# Side-chain replacements in a minibinder against a YcgL domain protein

The target is the YcgL domain-containing protein KPN78578_22820 from Klebsiella pneumoniae subsp. pneumoniae.

Target sequence: MFCVIYRSTKREQTYLYVEKKDDFSRVPDELMRSFGTPQMAMLLPLDGRKKLVNADLEKVKQALSEQGYYLQLPPPSENLLKKHLAEQGKQSD

Starting binder sequence: SKKEAKRLIKRLGILFPKLMKAIKAGDDEEAIRYALEFMKTQIKAFDKPGFEKAMNKMKDTMVEDDDFQNFMNKYLNKILPLDALENQ

Predicted structure:
């Protein structure tokens, strides 16, 4: 199994994984509108012959098999921390 | 062109052993740099003749090598954003 990873042009650190180049037929239309024009970033093999060692890549493999895409969002804890610090400067004390 | 395709395919074959060597040495900074060059070369070569055959030759190492799998899992989220810096 190969996957093709696309970078979002509208959203930072947002990536869409599909099994075939330019095949977004299994991605919801609303998601594609929010994602913007995809930019190819990487091609990565995820072979089904052996169990993947790492759980995160196994999640990608499972999502590709079950629904045909995997959406990777930026880490929320780091973004929340930066936003929280900015809000402290505005509202605290 | 066929000449451009052959050049890009050859470059993939040069970059991948260097990437694997850096991974095995634990030199994560160098491994990330080779992964980025490999990624950029993949994008240029993606629709060229011979690309799928070349990727299939490297596929078994990518899937079966525990050090490669651990490297990608640990650094994929770093590698992808660094590719975006080249488009600024």
């Amino acid at each position: 199994m190969f996957c093709v990873i696309y970078r979002s042009t509208k959203r930072e650190q947002t990536y869409l994984y599909v099994e075939k180049k330019d095949d977004f037929s299994r991605v919801p239309d609303e998601l594609m509108r929010s994602f913007g024009t995809p930019q190819m970033a990487m091609l990565l093999p995820l072979d089904g012959r052996k169990k993947l060692v790492n759980a995160d890549l196994e999640k990608v493999k499972q999502a590709l098999s079950e629904q045909g895409y995997y959406l990777q969002l930026p880490p929320p804890s780091e973004n929340l921390l930066k936003k929280h610090l900015a809000e402290q400067g505005k509202q605290s004390d | 062109s066929k000449k451009e395709a052959k050049r890009l395919i050859k470059r993939l074959g040069i970059l991948f052993p260097k990437l694997m060597k850096a991974i095995k040495a634990g030199d994560d900074e160098e491994a990330i740099r080779y992964a980025l060059e490999f990624m950029k070369t993949q994008i240029k070569a993606f629709d060229k003749p011979g690309f799928e055959k070349a990727m299939n030759k490297m596929k078994d190492t990518m899937v079966e090598d525990d050090d490669f799998q651990n490297f990608m899992n640990k650094y994929l989220n770093k590698i992808l954003p660094l590719d975006a810096l080249e488009n600024q």

Every structure and binding effect described here is computed rather than measured.

## 1. M39E

M39E in the binder, compared with the starting design, produces far looser predicted binding. M39, in helix 2, rests against the target's M42, whereas the mutant cannot be placed reliably on the target. Burying a charge against methionine is probably too costly. The starting sequence remains the working design.

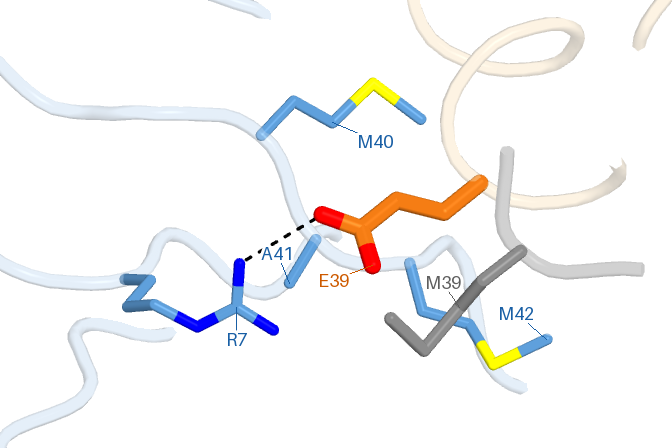
M39E near target R7, M40, A41 and M42, with the old side chain gray, the new one orange and target residues blue. Dashes in these pictures mark polar contacts in a single prediction; the discussion ignores those that don't recur across predictions.

## 2. F46V

Next is F46V, predicted to bind more tightly than the working design. Valine keeps phenylalanine's contacts from helix 2 to target K21, M40 and L43, and binder L80 gains a backbone hydrogen bond to target R7. The smaller side chain may let the binder settle more comfortably. F46V is carried forward.

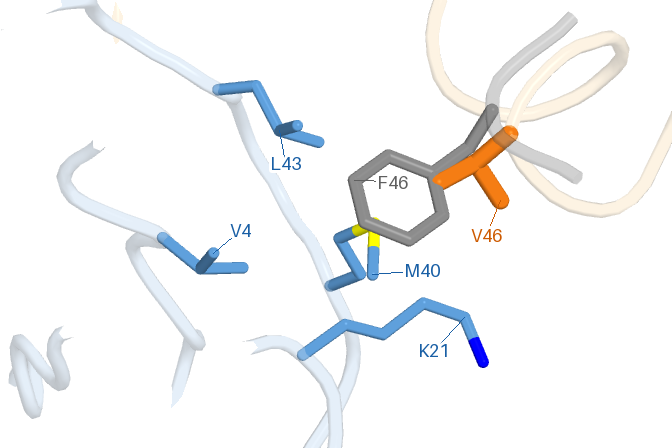
F46V with target V4, K21, M40 and L43.

## 3. M72W

For M72W, the computed consequence for complex formation is essentially nil. Either side chain reaches from helix 4 to target M42 and L44, suggesting room for a larger hydrophobic group but no reward for it. Methionine stays.

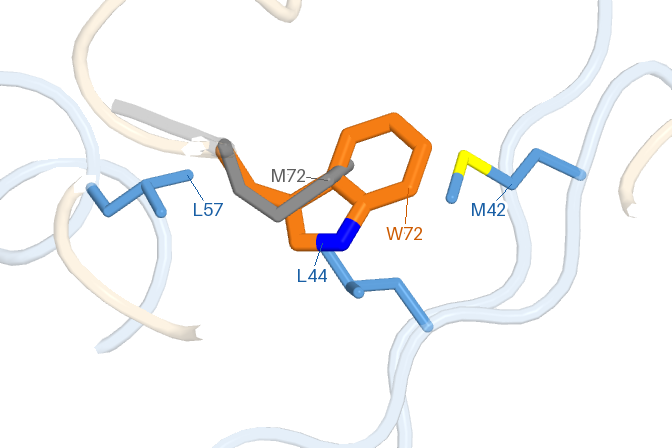
M72W beside target M42, L44 and L57.

## 4. N73R

The N73R replacement is predicted to hurt binding. N73, in helix 4, lies against target N54 and hydrogen-bonds to it, while the mutant has no dependable bound arrangement. Long, charged arginine may fit poorly at this compact polar contact. Asparagine is retained.

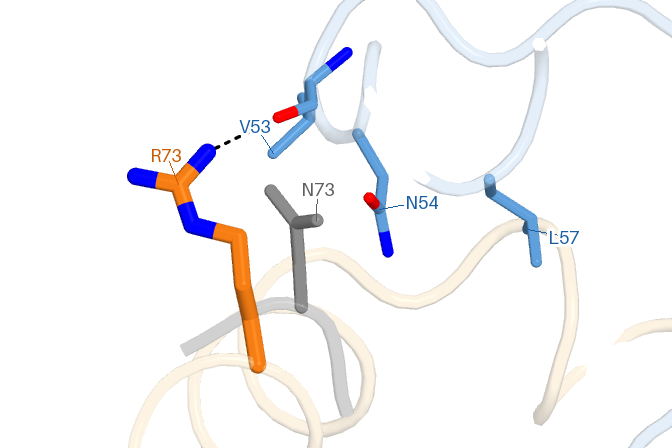
N73R near target V53, N54 and L57.

## 5. D60Q

The D60Q mutant is expected to bind about as well as the working design. Neither residue at this helix 3 position holds a lasting target contact, which may explain why the charge is dispensable. Elsewhere, the backbone hydrogen bond of binder L80 moves from target R7 to Y15, and binder V63 leaves target L46. The replacement is not kept.

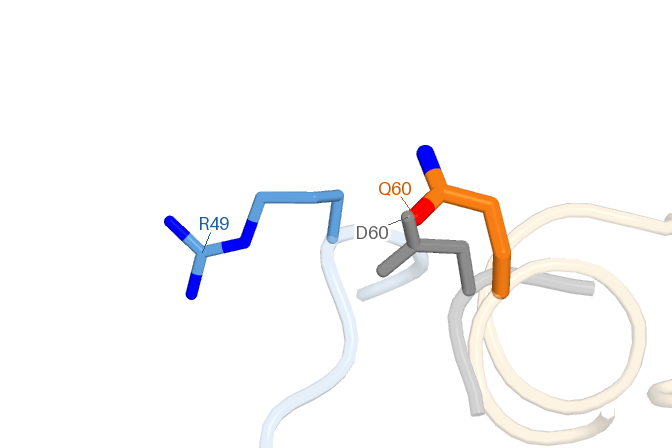
D60Q with target R49.

## 6. I79R

I79R in the binder, compared with the working design, produces much looser modelled binding. I79, in helix 4, only grazes target M42, yet arginine leaves the binder's placement uncertain. So light a contact does not explain the loss, though isoleucine may support the binder's own fold. I79 stays.

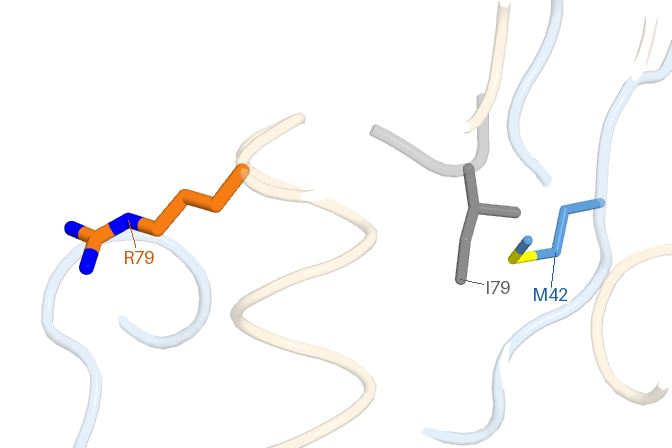
I79R near target M42, with the mutant overlaid on the earlier design's pose.

## 7. K59I

Next is K59I, predicted to bind far more loosely than the working design. K59, in helix 3, lies against target F2 and P45, and no convincing complex emerges with isoleucine. Lysine's long, flexible chain may cover these rings while keeping its charged tip in water, a reach that short, branched isoleucine lacks. Lysine is retained.

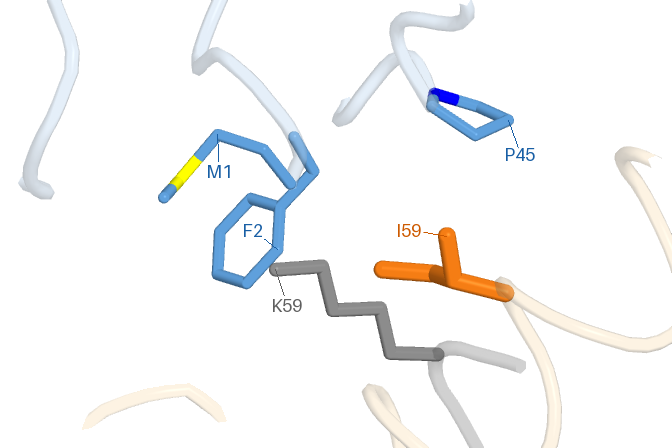
K59I beside target M1, F2 and P45.

## 8. D47N

For D47N, the predicted effect on complex formation is negligible. The binder's D47, in a loop, forms a salt bridge with target K21, which asparagine merely brushes. The ion pair may add little because water competes for both charges. The working design is unchanged.

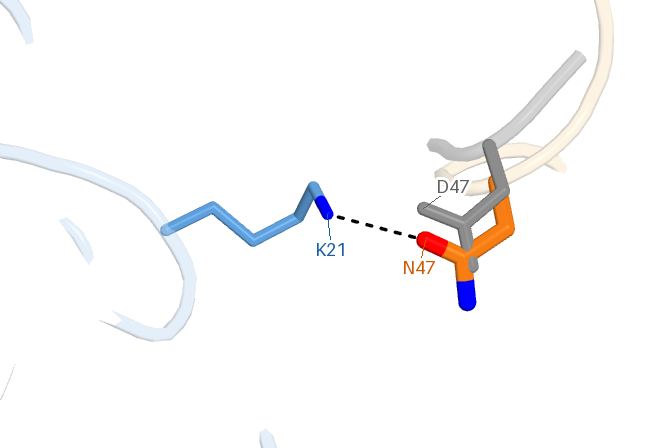
Binder D47N with target K21.

## 9. E52M

The E52M replacement is predicted to help binding. E52, in helix 3, has no persistent target partner, but methionine reaches target F2, plausibly because a flexible nonpolar chain suits the aromatic ring. Binder M55 also picks up target L43, and binder Q69 meets target V53. Meanwhile, binder V63 loses target L46, and binder L80 loses its backbone hydrogen bond to target R7. E52M joins the working design.

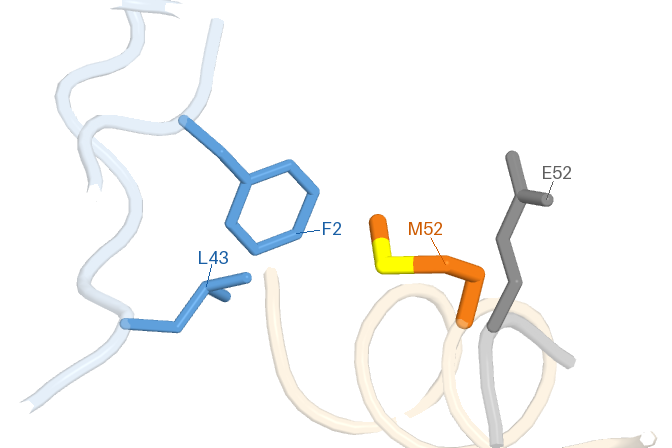
E52M near target F2 and L43.

## 10. A35M

The A35M mutant is expected to bind the target better. Alanine in helix 2 makes no sustained contact, whereas methionine extends to target M42, although binder L76 loses its contact with that residue. The added length probably covers this hydrophobic spot more effectively. A35M is carried forward.

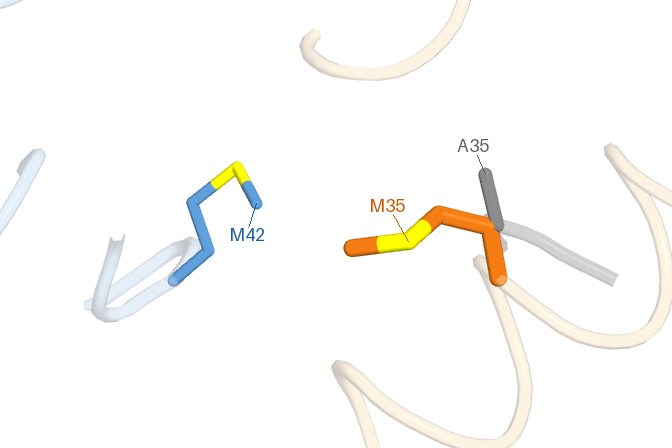
A35M beside target M42.

## 11. L80K

L80K in the binder, compared with the working design, produces far looser computed binding. L80, in helix 4, nestles against target I5 and Y15, and its backbone hydrogen-bonds to target R7. Lysine only skims target Q13 and Y15. Binder N77 also loses its hydrogen bond to target Q72, while binder E64 meets target K50. A charge seems poorly suited to the nonpolar patch that leucine covers, and L80 stays.

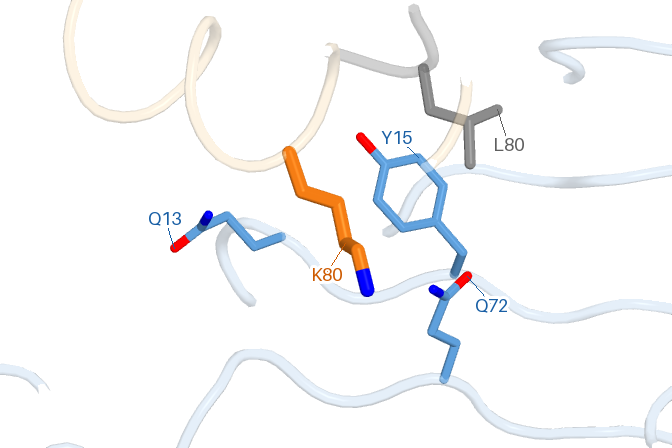
L80K near target Q13, Y15 and Q72, with the old binder overlaid on the new pose.

## 12. I43M

Next is I43M, predicted to bind more loosely than the working design. Isoleucine in helix 2 touches target M40 and A41, but methionine keeps only M40. New contacts from binder F68 to target L44 and from binder L76 to target M42 do not compensate. Isoleucine's branched shape probably fits better, and it is retained.

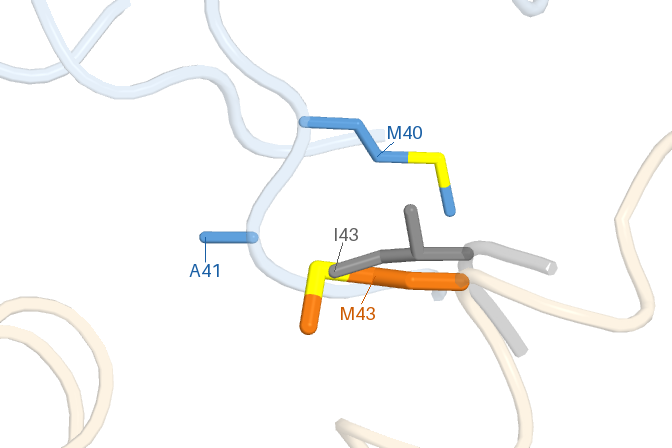
I43M with target M40 and A41.

## 13. M55R

For M55R, the modelled consequence for complex formation is a large loss. M55, in helix 3, spans target F2 and L43, and with arginine the binder finds no well-defined position. The likely cause is a charged group forced into a hydrophobic cluster. Methionine stays.

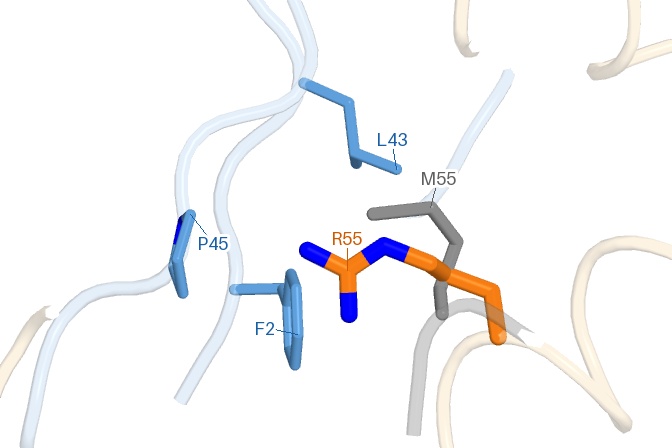
M55R beside target F2, L43 and P45.

## 14. P81L

The P81L replacement is predicted to help binding. Proline in helix 4 makes only glancing contact with target Y15, while leucine rests on target Q13. Along the same helix, binder F68 and M72 gain contact with target L44, and binder L76 regains target M42. Proline cannot donate a backbone hydrogen bond, so replacing it may steady the helix. P81L joins the working design.

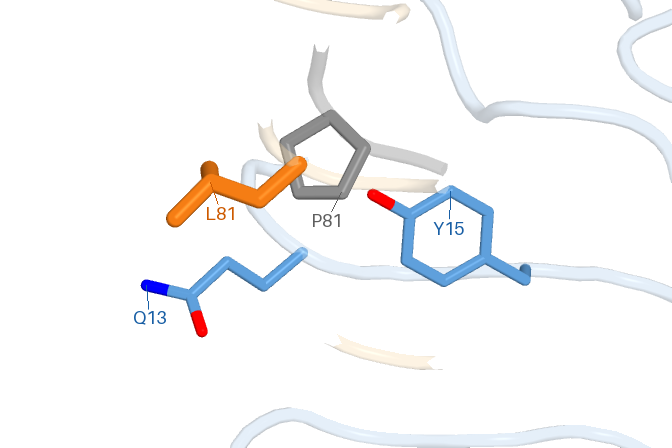
P81L near target Q13 and Y15.

## 15. N73S

The N73S mutant is expected to bind about as well as the working design. Serine preserves asparagine's contact with target N54 and adds a hydrogen bond involving the backbone. Together with N73R, this suggests that the site accepts small polar residues more readily than a long, charged one. N73 stays.

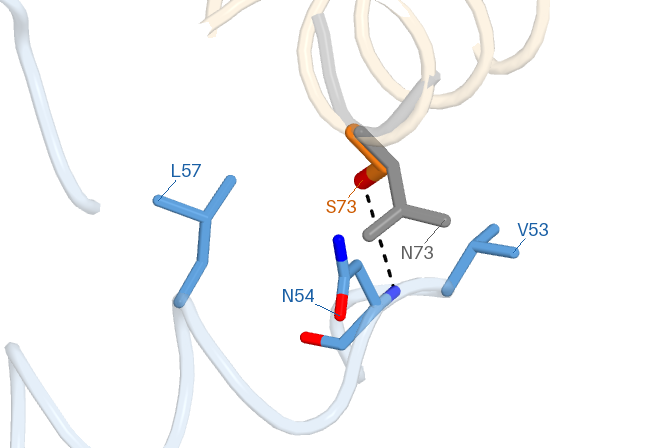
N73S near target V53, N54 and L57, with the old binder overlaid on the new pose.

## 16. V63E

V63E in the binder, compared with the working design, produces looser predicted binding. Valine in helix 3 contacts target P45, L46 and D47. Glutamate loses L46 and hydrogen-bonds to the backbone of target D47, but brings its negative charge close to that aspartate. Repulsion and lost packing probably outweigh the new bond. Valine is retained.

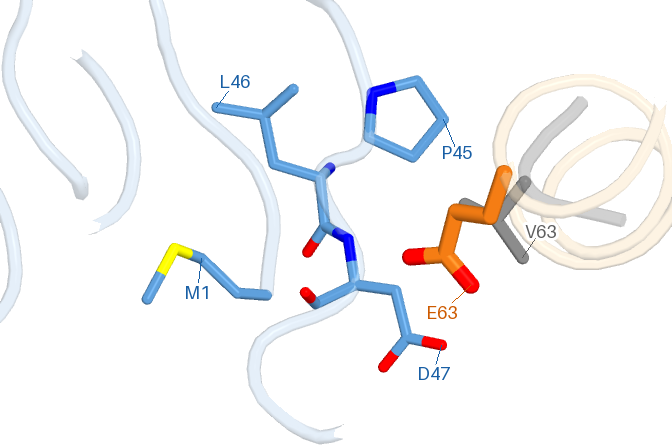
V63E with target M1, P45, L46 and D47.

## The final design and what the target wants

The best design in the series carries A35M, F46V, E52M and P81L. It is predicted to bind far better than the start, with a confidently modelled interface.

Final binder sequence: SKKEAKRLIKRLGILFPKLMKAIKAGDDEEAIRYMLEFMKTQIKAVDKPGFMKAMNKMKDTMVEDDDFQNFMNKYLNKILLLDALENQ

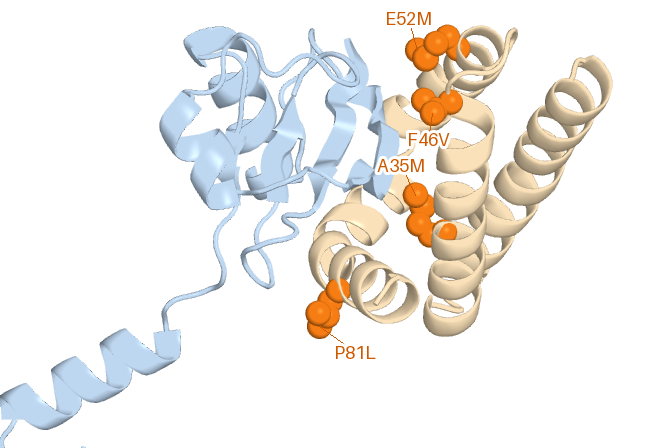
The whole final complex, with the target pale blue, the binder pale orange and side chains that differ from the start as orange spheres.

The predictions favor hydrophobic cover for the target's strand from M40 to L46 and for its nearby F2. On binder helix 2, that means methionines at 35 and 39, branched isoleucine at 43 and compact valine at 46. On helix 3, it means methionines at 52 and 55, long lysine at 59 and valine at 63.

On binder helix 4, the predictions favor methionine or tryptophan at 72, a small polar residue at 73, isoleucine at 79, and leucines at 80 and 81 facing target I5, Y15 and Q13. Polar links from binder N77 to target Q72 and from binder D83 to target R7 accompany this packing, though no mutant tests them directly.

The replacements to avoid, by these predictions, are charged residues at binder positions 39, 55, 79 and 80, arginine at 73, and an acid at 63 beside the target's D47. Nonpolar character alone is not enough, as I43M and K59I suggest: a side chain also needs the shape and reach to fit its site.